Target, YlxR domain-containing protein from Propionibacteriaceae: MNPQRTCIGCRAVDDQTTLVRLVRQGVTVVDGTSPRLPGRGAYVHSHCLELAERRHAIRRAFGPGAELDPAARSVILRSGS

Starting nanobody, numbered sequentially along the chain: QVQLQESGGGLVEAGGSLRLSCLGSGLTISKYSVGWFRQAPGKEREFVASISSSGGSTNYADSVKGRFTISRDNAKNTVYLQMSSLKPEDTAVYYCAGSRGRRLQVWGQGTQVTVSS

Modelled complex:
């Protein structure tokens, strides 16, 4: 039922519901998971976000100038404990 | 109070094998995508292996392909990393991490693996 998406960090295919959906709005990349924002998404496990950044996967997914919003980054990296 | 706990690390001779365990506590691990990462002294943490929440998709760093196998046993609430043909370059602290969407990221405290030549 749920779509499968590739994590841009680790490259594993996983259920979309286990992933954060990133969306570009202008030059800024934001968390478009909930509420679901319109536009093309790229997907990442929250535990893979820093890996994705080191691999430049956000710019690869969204093109030059794309930068992850620092507020979104902070929320995604927050532990669920 | 969601936690992951690694175990199974230790000292092993090159060519040997170890199995690391990542036990879920306060969480149902079958709902999480899980990855293993490692960090050697003076180096950045690097990806080792991942397994999807369903267990149907796995991926490995090139440096460990063919030697390491990630698996899950949902009845024991555990994810494993079977390591074989170990090399001194595999020496590191190994961490498991899991996530279920943006709200639920969790990391273990790490287990030391030391491979002697």
């Amino acid at each position: 039922m749920n779509p499968q998406r590739t994590c841009i960090g680790c490259r594993a295919v996983d259920d979309q519901t286990t992933l954060v959906r990133l969306v570009r709005q202008g030059v800024t990349v934001v968390d478009g998971t909930s509420p679901r924002l319109p536009g093309r998404g790229a997907y990442v496990h929250s535990h893979c976000l820093e890996l994705a950044e080191r691999r430049h996967a956000i710019r690869r997914a969204f093109g030059p100038g794309a930068e992850l919003d620092p507020a979104a980054r902070s929320v995604i990296l927050r532990s669920g404990s | 109070q969601v936690q992951l706990q690694e175990s199974g690390g230790g000292l092993v001779e090159a060519g040997g094998s170890l199995r690391l365990s990542c036990l879920g506590s306060g969480l149902t691990i079958s709902k999480y995508s899980v990855g293993w990462f490692r960090q050697a002294p003076g180096k950045e943490r690097e990806f080792v292996a991942s397994i999807s929440s369903s267990g149907g998709s796995t991926n490995y760093a090139d440096s460990v392909k063919g030697r390491f196998t990630i698996s899950r046993d949902n009845a024991k609430n555990t994810v494993y990393l079977q390591m074989s043909s170990l090399k001194p370059e595999d020496t590191a602290v190994y961490y498991c991490a899991g996530s279920r969407g943006r709200r639920l990221q969790v990391w273990g405290q790490g287990t030391q693996v030391t491979v002697s030549s």

All structures and binding outcomes here are computed predictions, with no experimental measurement behind them.

## Variant 1

The mutation p.Arg102Gln replaces a CDR3 arginine that forms a salt bridge with target Asp31 and a hydrogen bond to the backbone of target Ser34. It is predicted to be harmless, with no clear gain, and the starting design remains the current lead. Gln102 rests against target Val20 and Thr33, which may offset the lost polar contacts.

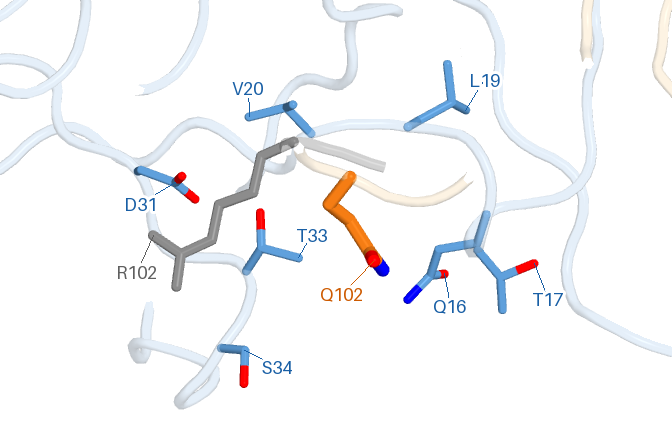
Close-up of p.Arg102Gln with target Val20, Asp31, Thr33 and Ser34, showing the old side chain in gray, the new one in orange and target residues in blue. These views use one predicted model apiece and draw its polar contacts as dashes; some don't hold up in repeat predictions, and the text doesn't count them.

## Variant 2

In CDR3, p.Gly98Gln adds a side chain where glycine only grazes target His47. The variant is predicted to bind worse and is dropped. No reliable pose emerges, perhaps because there is little room beside the histidine.

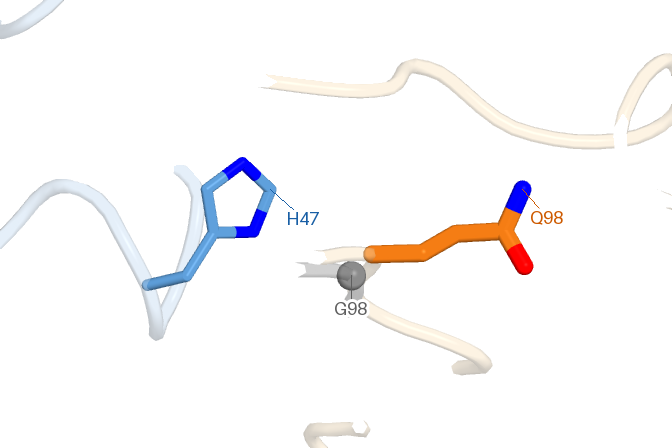
Close-up of p.Gly98Gln with target His47.

## Variant 3

Binder Ser33, in CDR1, hydrogen-bonds to target Asp14, Thr18 and His45 and lies against His45. With p.Ser33Asn, the design is inferior by the score and is set aside. Its placement is uncertain, but asparagine may be too large to fit among these three residues.

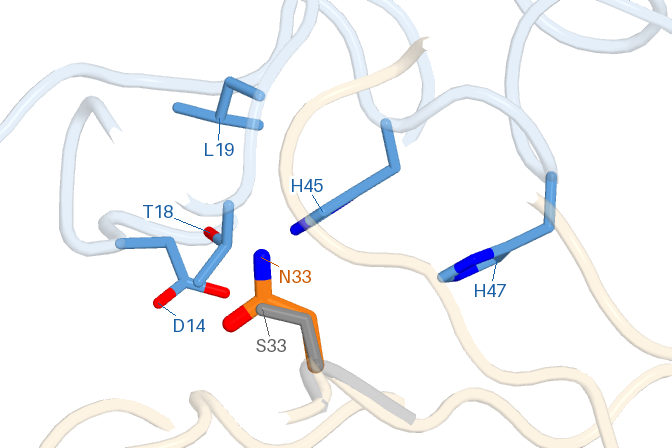
The p.Ser33Asn variant laid onto the earlier pose, with target Asp14, Thr18 and His45.

## Variant 4

The mutation p.Leu104Pro alters a CDR3 leucine in marginal contact with target Ser46 and Gly80. This variant is predicted to bind better and becomes the current lead. Pro104 sits against the target loop at Arg78, Ser79 and Gly80, while binder Ser99 gains hydrogen bonds to target Ser46 and the His47 backbone. Proline restricts backbone rotation, so it may hold CDR3 in a shape that suits both patches.

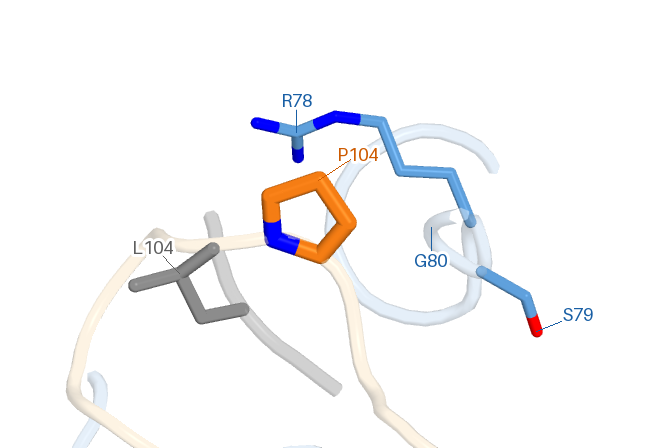
Close-up of p.Leu104Pro with target Arg78, Ser79 and Gly80.

## Variant 5

Here p.Arg102Gln is made alongside Pro104. In this setting the arginine lies against target Asp31 and Thr33, forms a salt bridge with Asp31, bonds to the Ser34 backbone and uses its own backbone to bond to Arg78. The mutation is predicted to be helpful and is carried forward. Gln102 hydrogen-bonds to target Asp31, nestles against Asp31, Thr33 and Ser34, and keeps the Arg78 bond. The contrast with variant 1 suggests that the shorter, neutral side chain benefits from the loop shape set by proline.

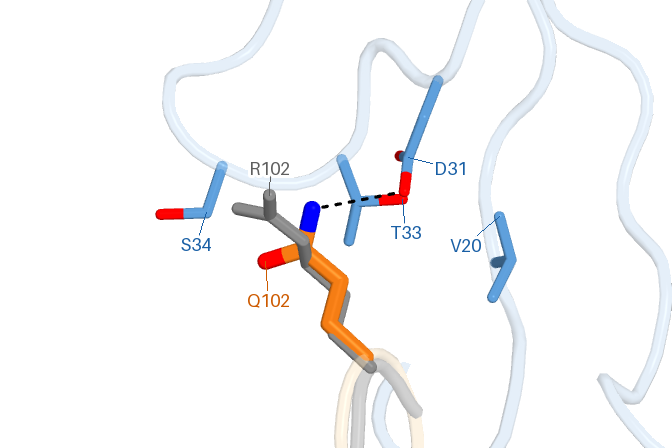
Close-up of p.Arg102Gln with target Asp31, Thr33 and Ser34.

## Variant 6

In CDR2, p.Ser57Ala removes a hydroxyl from a residue that touches target Val13 and hydrogen-bonds to its backbone. Binding is predicted to be worse, so serine stays. Ala57 still touches the valine but cannot make the bond to this target strand, which probably explains the loss.

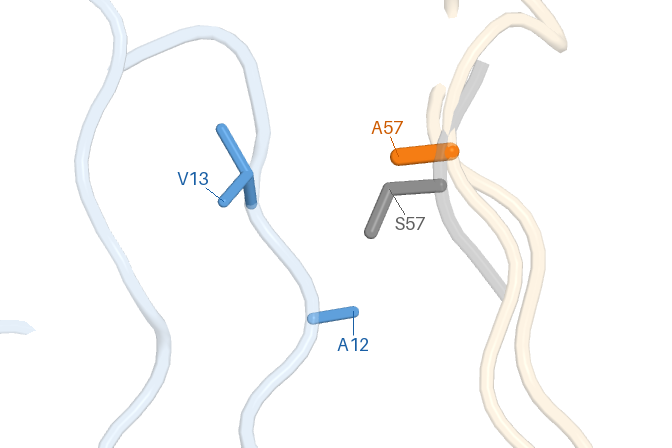
Close-up of p.Ser57Ala with target Ala12 and Val13.

## Variant 7

Binder Asn59, in CDR2, contacts target Cys10, Arg11 and Ala12 and hydrogen-bonds to the backbones of Cys10 and Ala12. The p.Asn59Val variant is superior by the score and takes over as the current lead. Val59 keeps only the contact with target Ala12, so the contacts alone do not explain the gain. Valine may be less costly to bury than an amide, or may steady the binder's own strand.

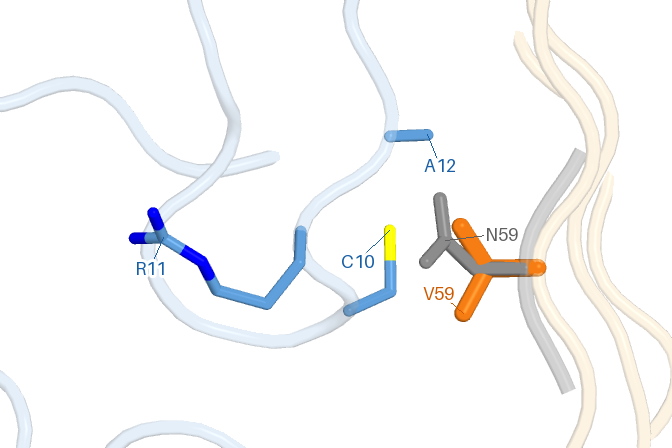
Close-up of p.Asn59Val with target Cys10, Arg11 and Ala12.

## Variant 8

The mutation p.Lys31Ser shortens a CDR1 residue that just reaches target Thr18. It is predicted to be harmless but brings no advantage, and the current lead stands. Serine is equally peripheral, suggesting that the interface depends little on the lysine's length or charge.

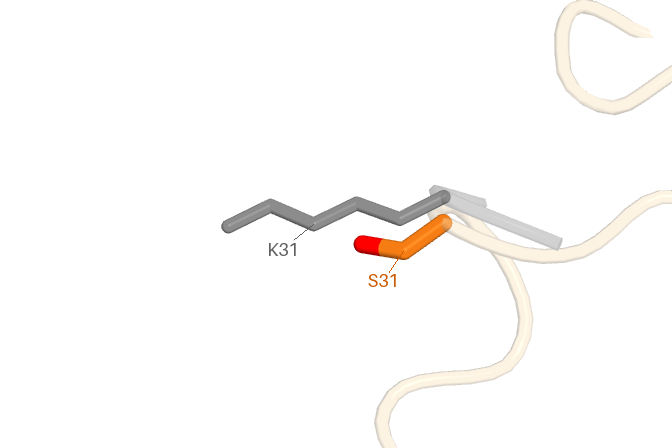
Close-up of p.Lys31Ser, with no target residue near enough to be drawn.

## Variant 9

Two CDR3 mutations are combined in p.Arg100Ala/p.Gln102Arg. Binder Arg100 only brushes target Thr17 and Thr18, whereas Gln102 lies along target Asp31, Thr33 and Ser34 and hydrogen-bonds to Asp31, Ser34 and Arg78. The pair is predicted to be harmful and is discarded. Ala100 remains marginal. Arg102 restores the salt bridge to target Asp31 but loses the Arg78 bond, and binder Ser33 gains a bond to target Thr18. The result agrees with the preference for glutamine in variant 5, although the two mutations cannot be separated.

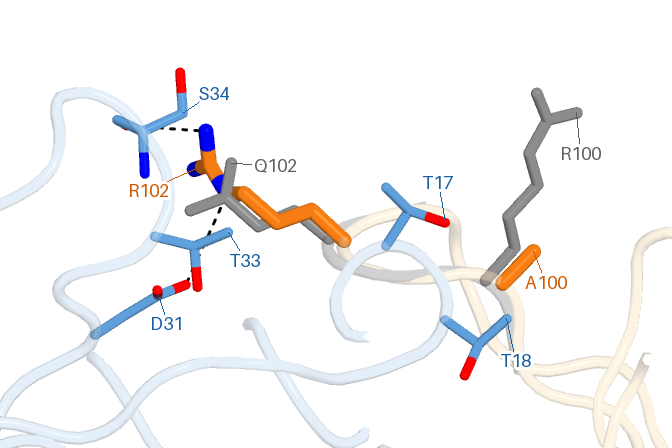
Close-up of p.Arg100Ala/p.Gln102Arg with target Thr17, Thr18, Asp31, Thr33 and Ser34.

## Variant 10

The CDR3 serine replaced by p.Ser99His sits against target His45 and His47 and hydrogen-bonds to both the side chains and backbones of Ser46 and His47. The variant is predicted to bind far worse and is not kept. It yields no dependable pose. An imidazole ring probably cannot occupy the space where a small hydroxyl meets the start of this target helix.

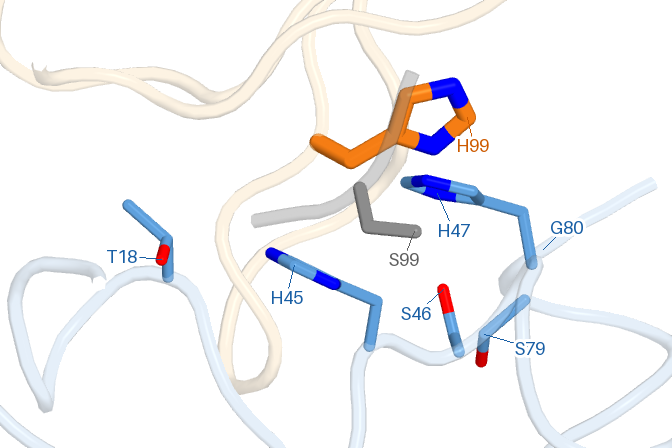
Close-up of p.Ser99His with target His45, Ser46 and His47.

## Variant 11

In CDR3, p.Gly101Asp changes a glycine whose backbone hydrogen-bonds to the backbones of target Thr17 and Thr18. The result is far inferior by the score, and glycine is retained. Asp101 keeps the Thr17 bond but loses the one to Thr18. Such close backbone pairing may require glycine's flexibility and lack of a side chain.

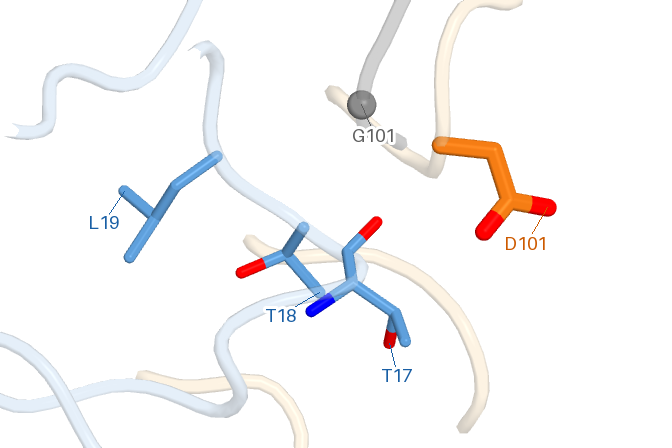
Close-up of p.Gly101Asp with target Thr17 and Thr18.

## Variant 12

The mutation p.Gln102Asp puts a negative charge on the CDR3 residue that bonds to target Asp31, Ser34 and Arg78 and rests on Thr33. It is predicted to be very harmful and is dropped. Asp102 retains only a faint contact with target Arg78, and binder Gln105 loses its bond to the target Ile76 backbone. Glutamine and arginine can both donate a hydrogen bond to target Asp31, whereas aspartate is probably repelled by it.

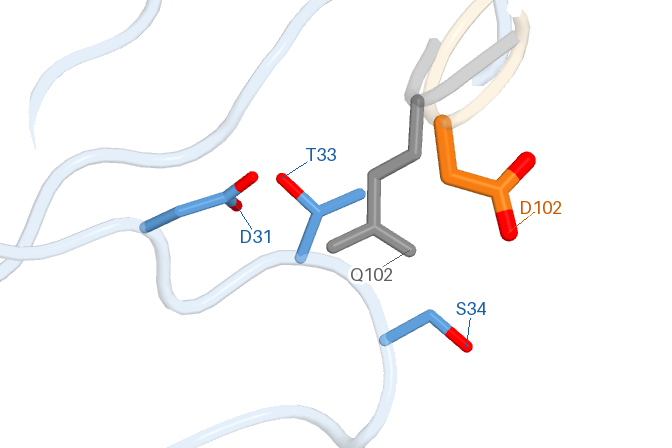
Close-up of p.Gln102Asp with target Asp31, Thr33 and Ser34.

## Variant 13

The pair p.Ser33Gly/p.Ser53Arg spans CDR1 and CDR2. Binder Ser33 hydrogen-bonds to target Asp14 and His45 and leans on His45, while Ser53 bonds to Asp14 through both side chain and backbone. This variant is predicted to bind better and becomes the current lead.

Gly33 makes only light contacts. Arg53 keeps the backbone bond to target Asp14, lies against Asp15 and Thr18, and forms a salt bridge with Asp15. Binder Trp107 also gains contact with target His47 as Gln105 loses it. A positive charge plausibly suits this acidic strand, and glycine may relieve crowding, but neither mutation is tested alone.

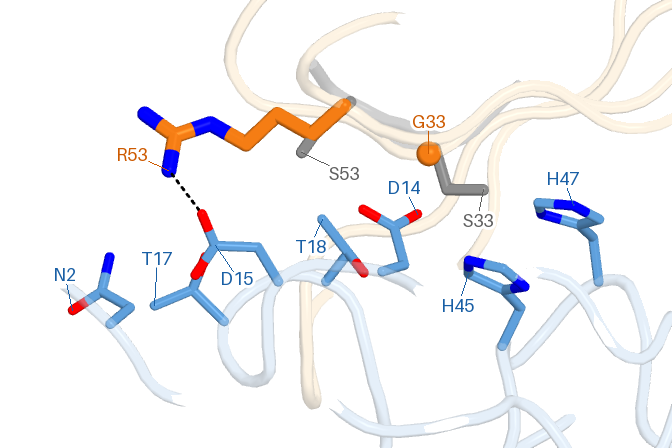
Close-up of p.Ser33Gly/p.Ser53Arg with target Asp14, Asp15, Thr18 and His45.

## Variant 14

In p.Gly98Asn/p.Ser99Asn, two CDR3 neighbors are enlarged. Gly98 skims target His47, and Ser99 touches His45 and makes the hydrogen-bond network with Ser46 and His47. Binding is predicted to be far worse, and neither mutation is kept. The complex has no well-defined pose. Either change could be responsible, and crowding would fit the results of variants 2 and 10.

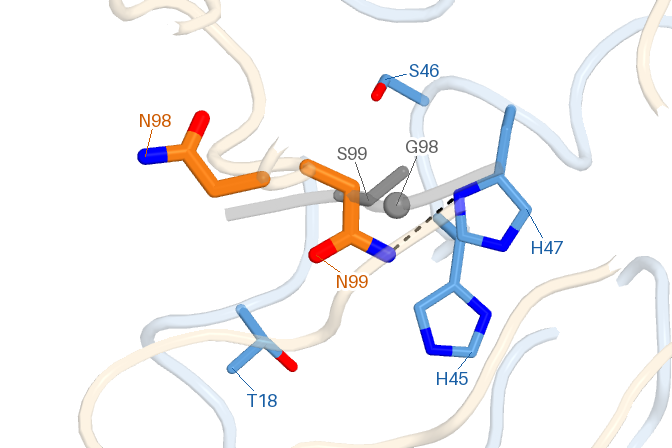
Close-up of p.Gly98Asn/p.Ser99Asn with target His45, Ser46 and His47.

## Variant 15

The mutation p.Tyr32Asn removes a CDR1 aromatic ring from a position that scarcely meets target Thr18. The variant is far inferior by the score, so tyrosine stays. No reliable pose is found, and so slight a contact does not account for the loss. The ring may instead support the binder's own loops.

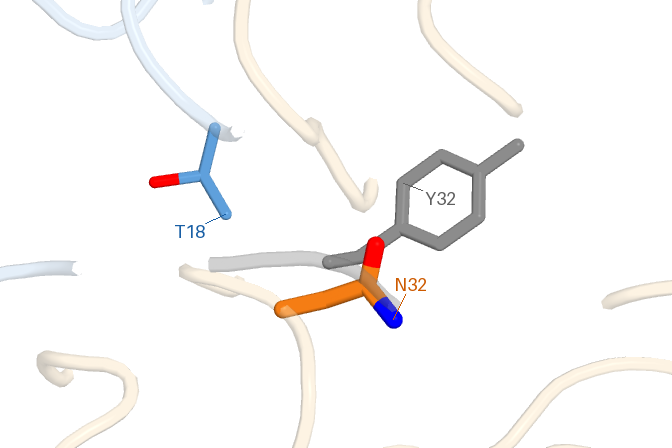
Close-up of p.Tyr32Asn with target Thr18.

## Variant 16

Here p.Gly101Asp is made in the design carrying Gly33 and Arg53, where Gly101 still pairs with the backbones of target Thr17 and Thr18. The mutation is again predicted to be very harmful and is discarded. This time the binder cannot be placed with confidence. A large loss in two backgrounds supports the inference that this close approach leaves no room for aspartate.

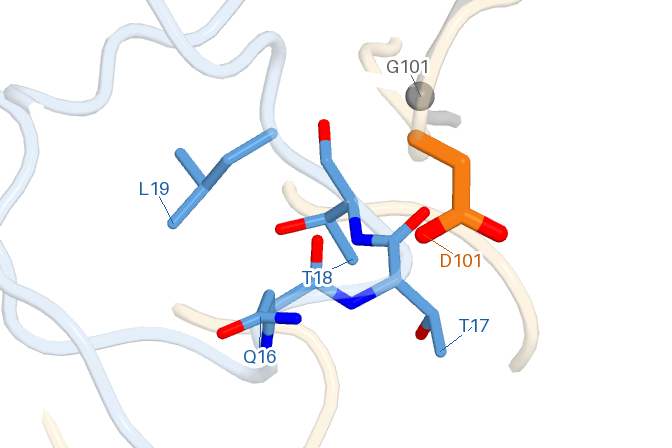
The p.Gly101Asp variant laid onto the earlier pose, with target Thr17 and Thr18.

## Variant 17

In CDR2, p.Ile51Tyr replaces an isoleucine that has minimal contact with target Asp14. The variant is predicted to bind far worse, leaving the current lead unchanged. It gives no trustworthy pose, and the interface contacts offer no explanation. This position usually faces into the nanobody fold, where tyrosine could distort CDR2.

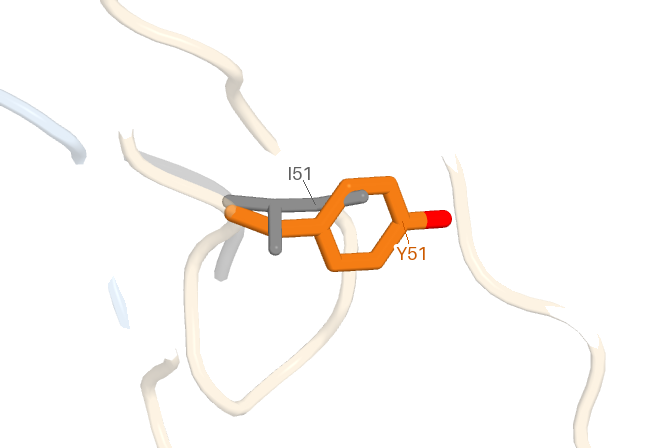
The p.Ile51Tyr variant laid onto the earlier pose, with no target residue near enough to be drawn.

## Final design

The best design is variant 13, which carries p.Ser33Gly/p.Ser53Arg/p.Asn59Val/p.Arg102Gln/p.Leu104Pro. It is predicted to bind far better than the starting nanobody, and its interface is modelled with confidence.

Final sequence: QVQLQESGGGLVEAGGSLRLSCLGSGLTISKYGVGWFRQAPGKEREFVASISRSGGSTVYADSVKGRFTISRDNAKNTVYLQMSSLKPEDTAVYYCAGSRGQRPQVWGQGTQVTVSS

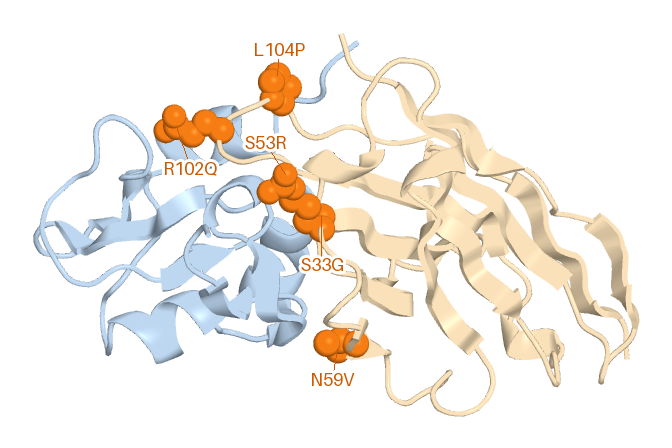
The whole final complex, with the target in pale blue, the binder in pale orange and side chains that differ from the start as orange spheres.

## What the target wants from a binder

Around target Ser46 and His47, the predictions favor small CDR3 residues: Gly98 and a hydrogen-bonding Ser99, with binder Phe37, Ala97 and Trp107 also surrounding the histidine. They favor Gly101 for backbone pairing with target Thr17 and Thr18, and Pro104 against target Arg78 and Ser79, next to binder Gln105 and its bonds to that stretch of backbone. With proline in place, neutral glutamine at binder position 102 is the preferred partner for target Asp31.

Along the target strand from Ala12 to Asp15, the predictions favor Val59, a hydroxyl at binder position 57, and Arg53 together with Gly33. Framework contacts complete the modelled interface but are not varied, with binder Phe47 on target Cys10 and Leu51 and binder Arg45 paired with target Glu50.

The predictions disfavor larger side chains at binder positions 33, 98 and 99, and aspartate at 101 or 102. They also favor keeping binder Tyr32 and Ile51, since the replacements tried are costly even though both residues lie at the margin of the interface.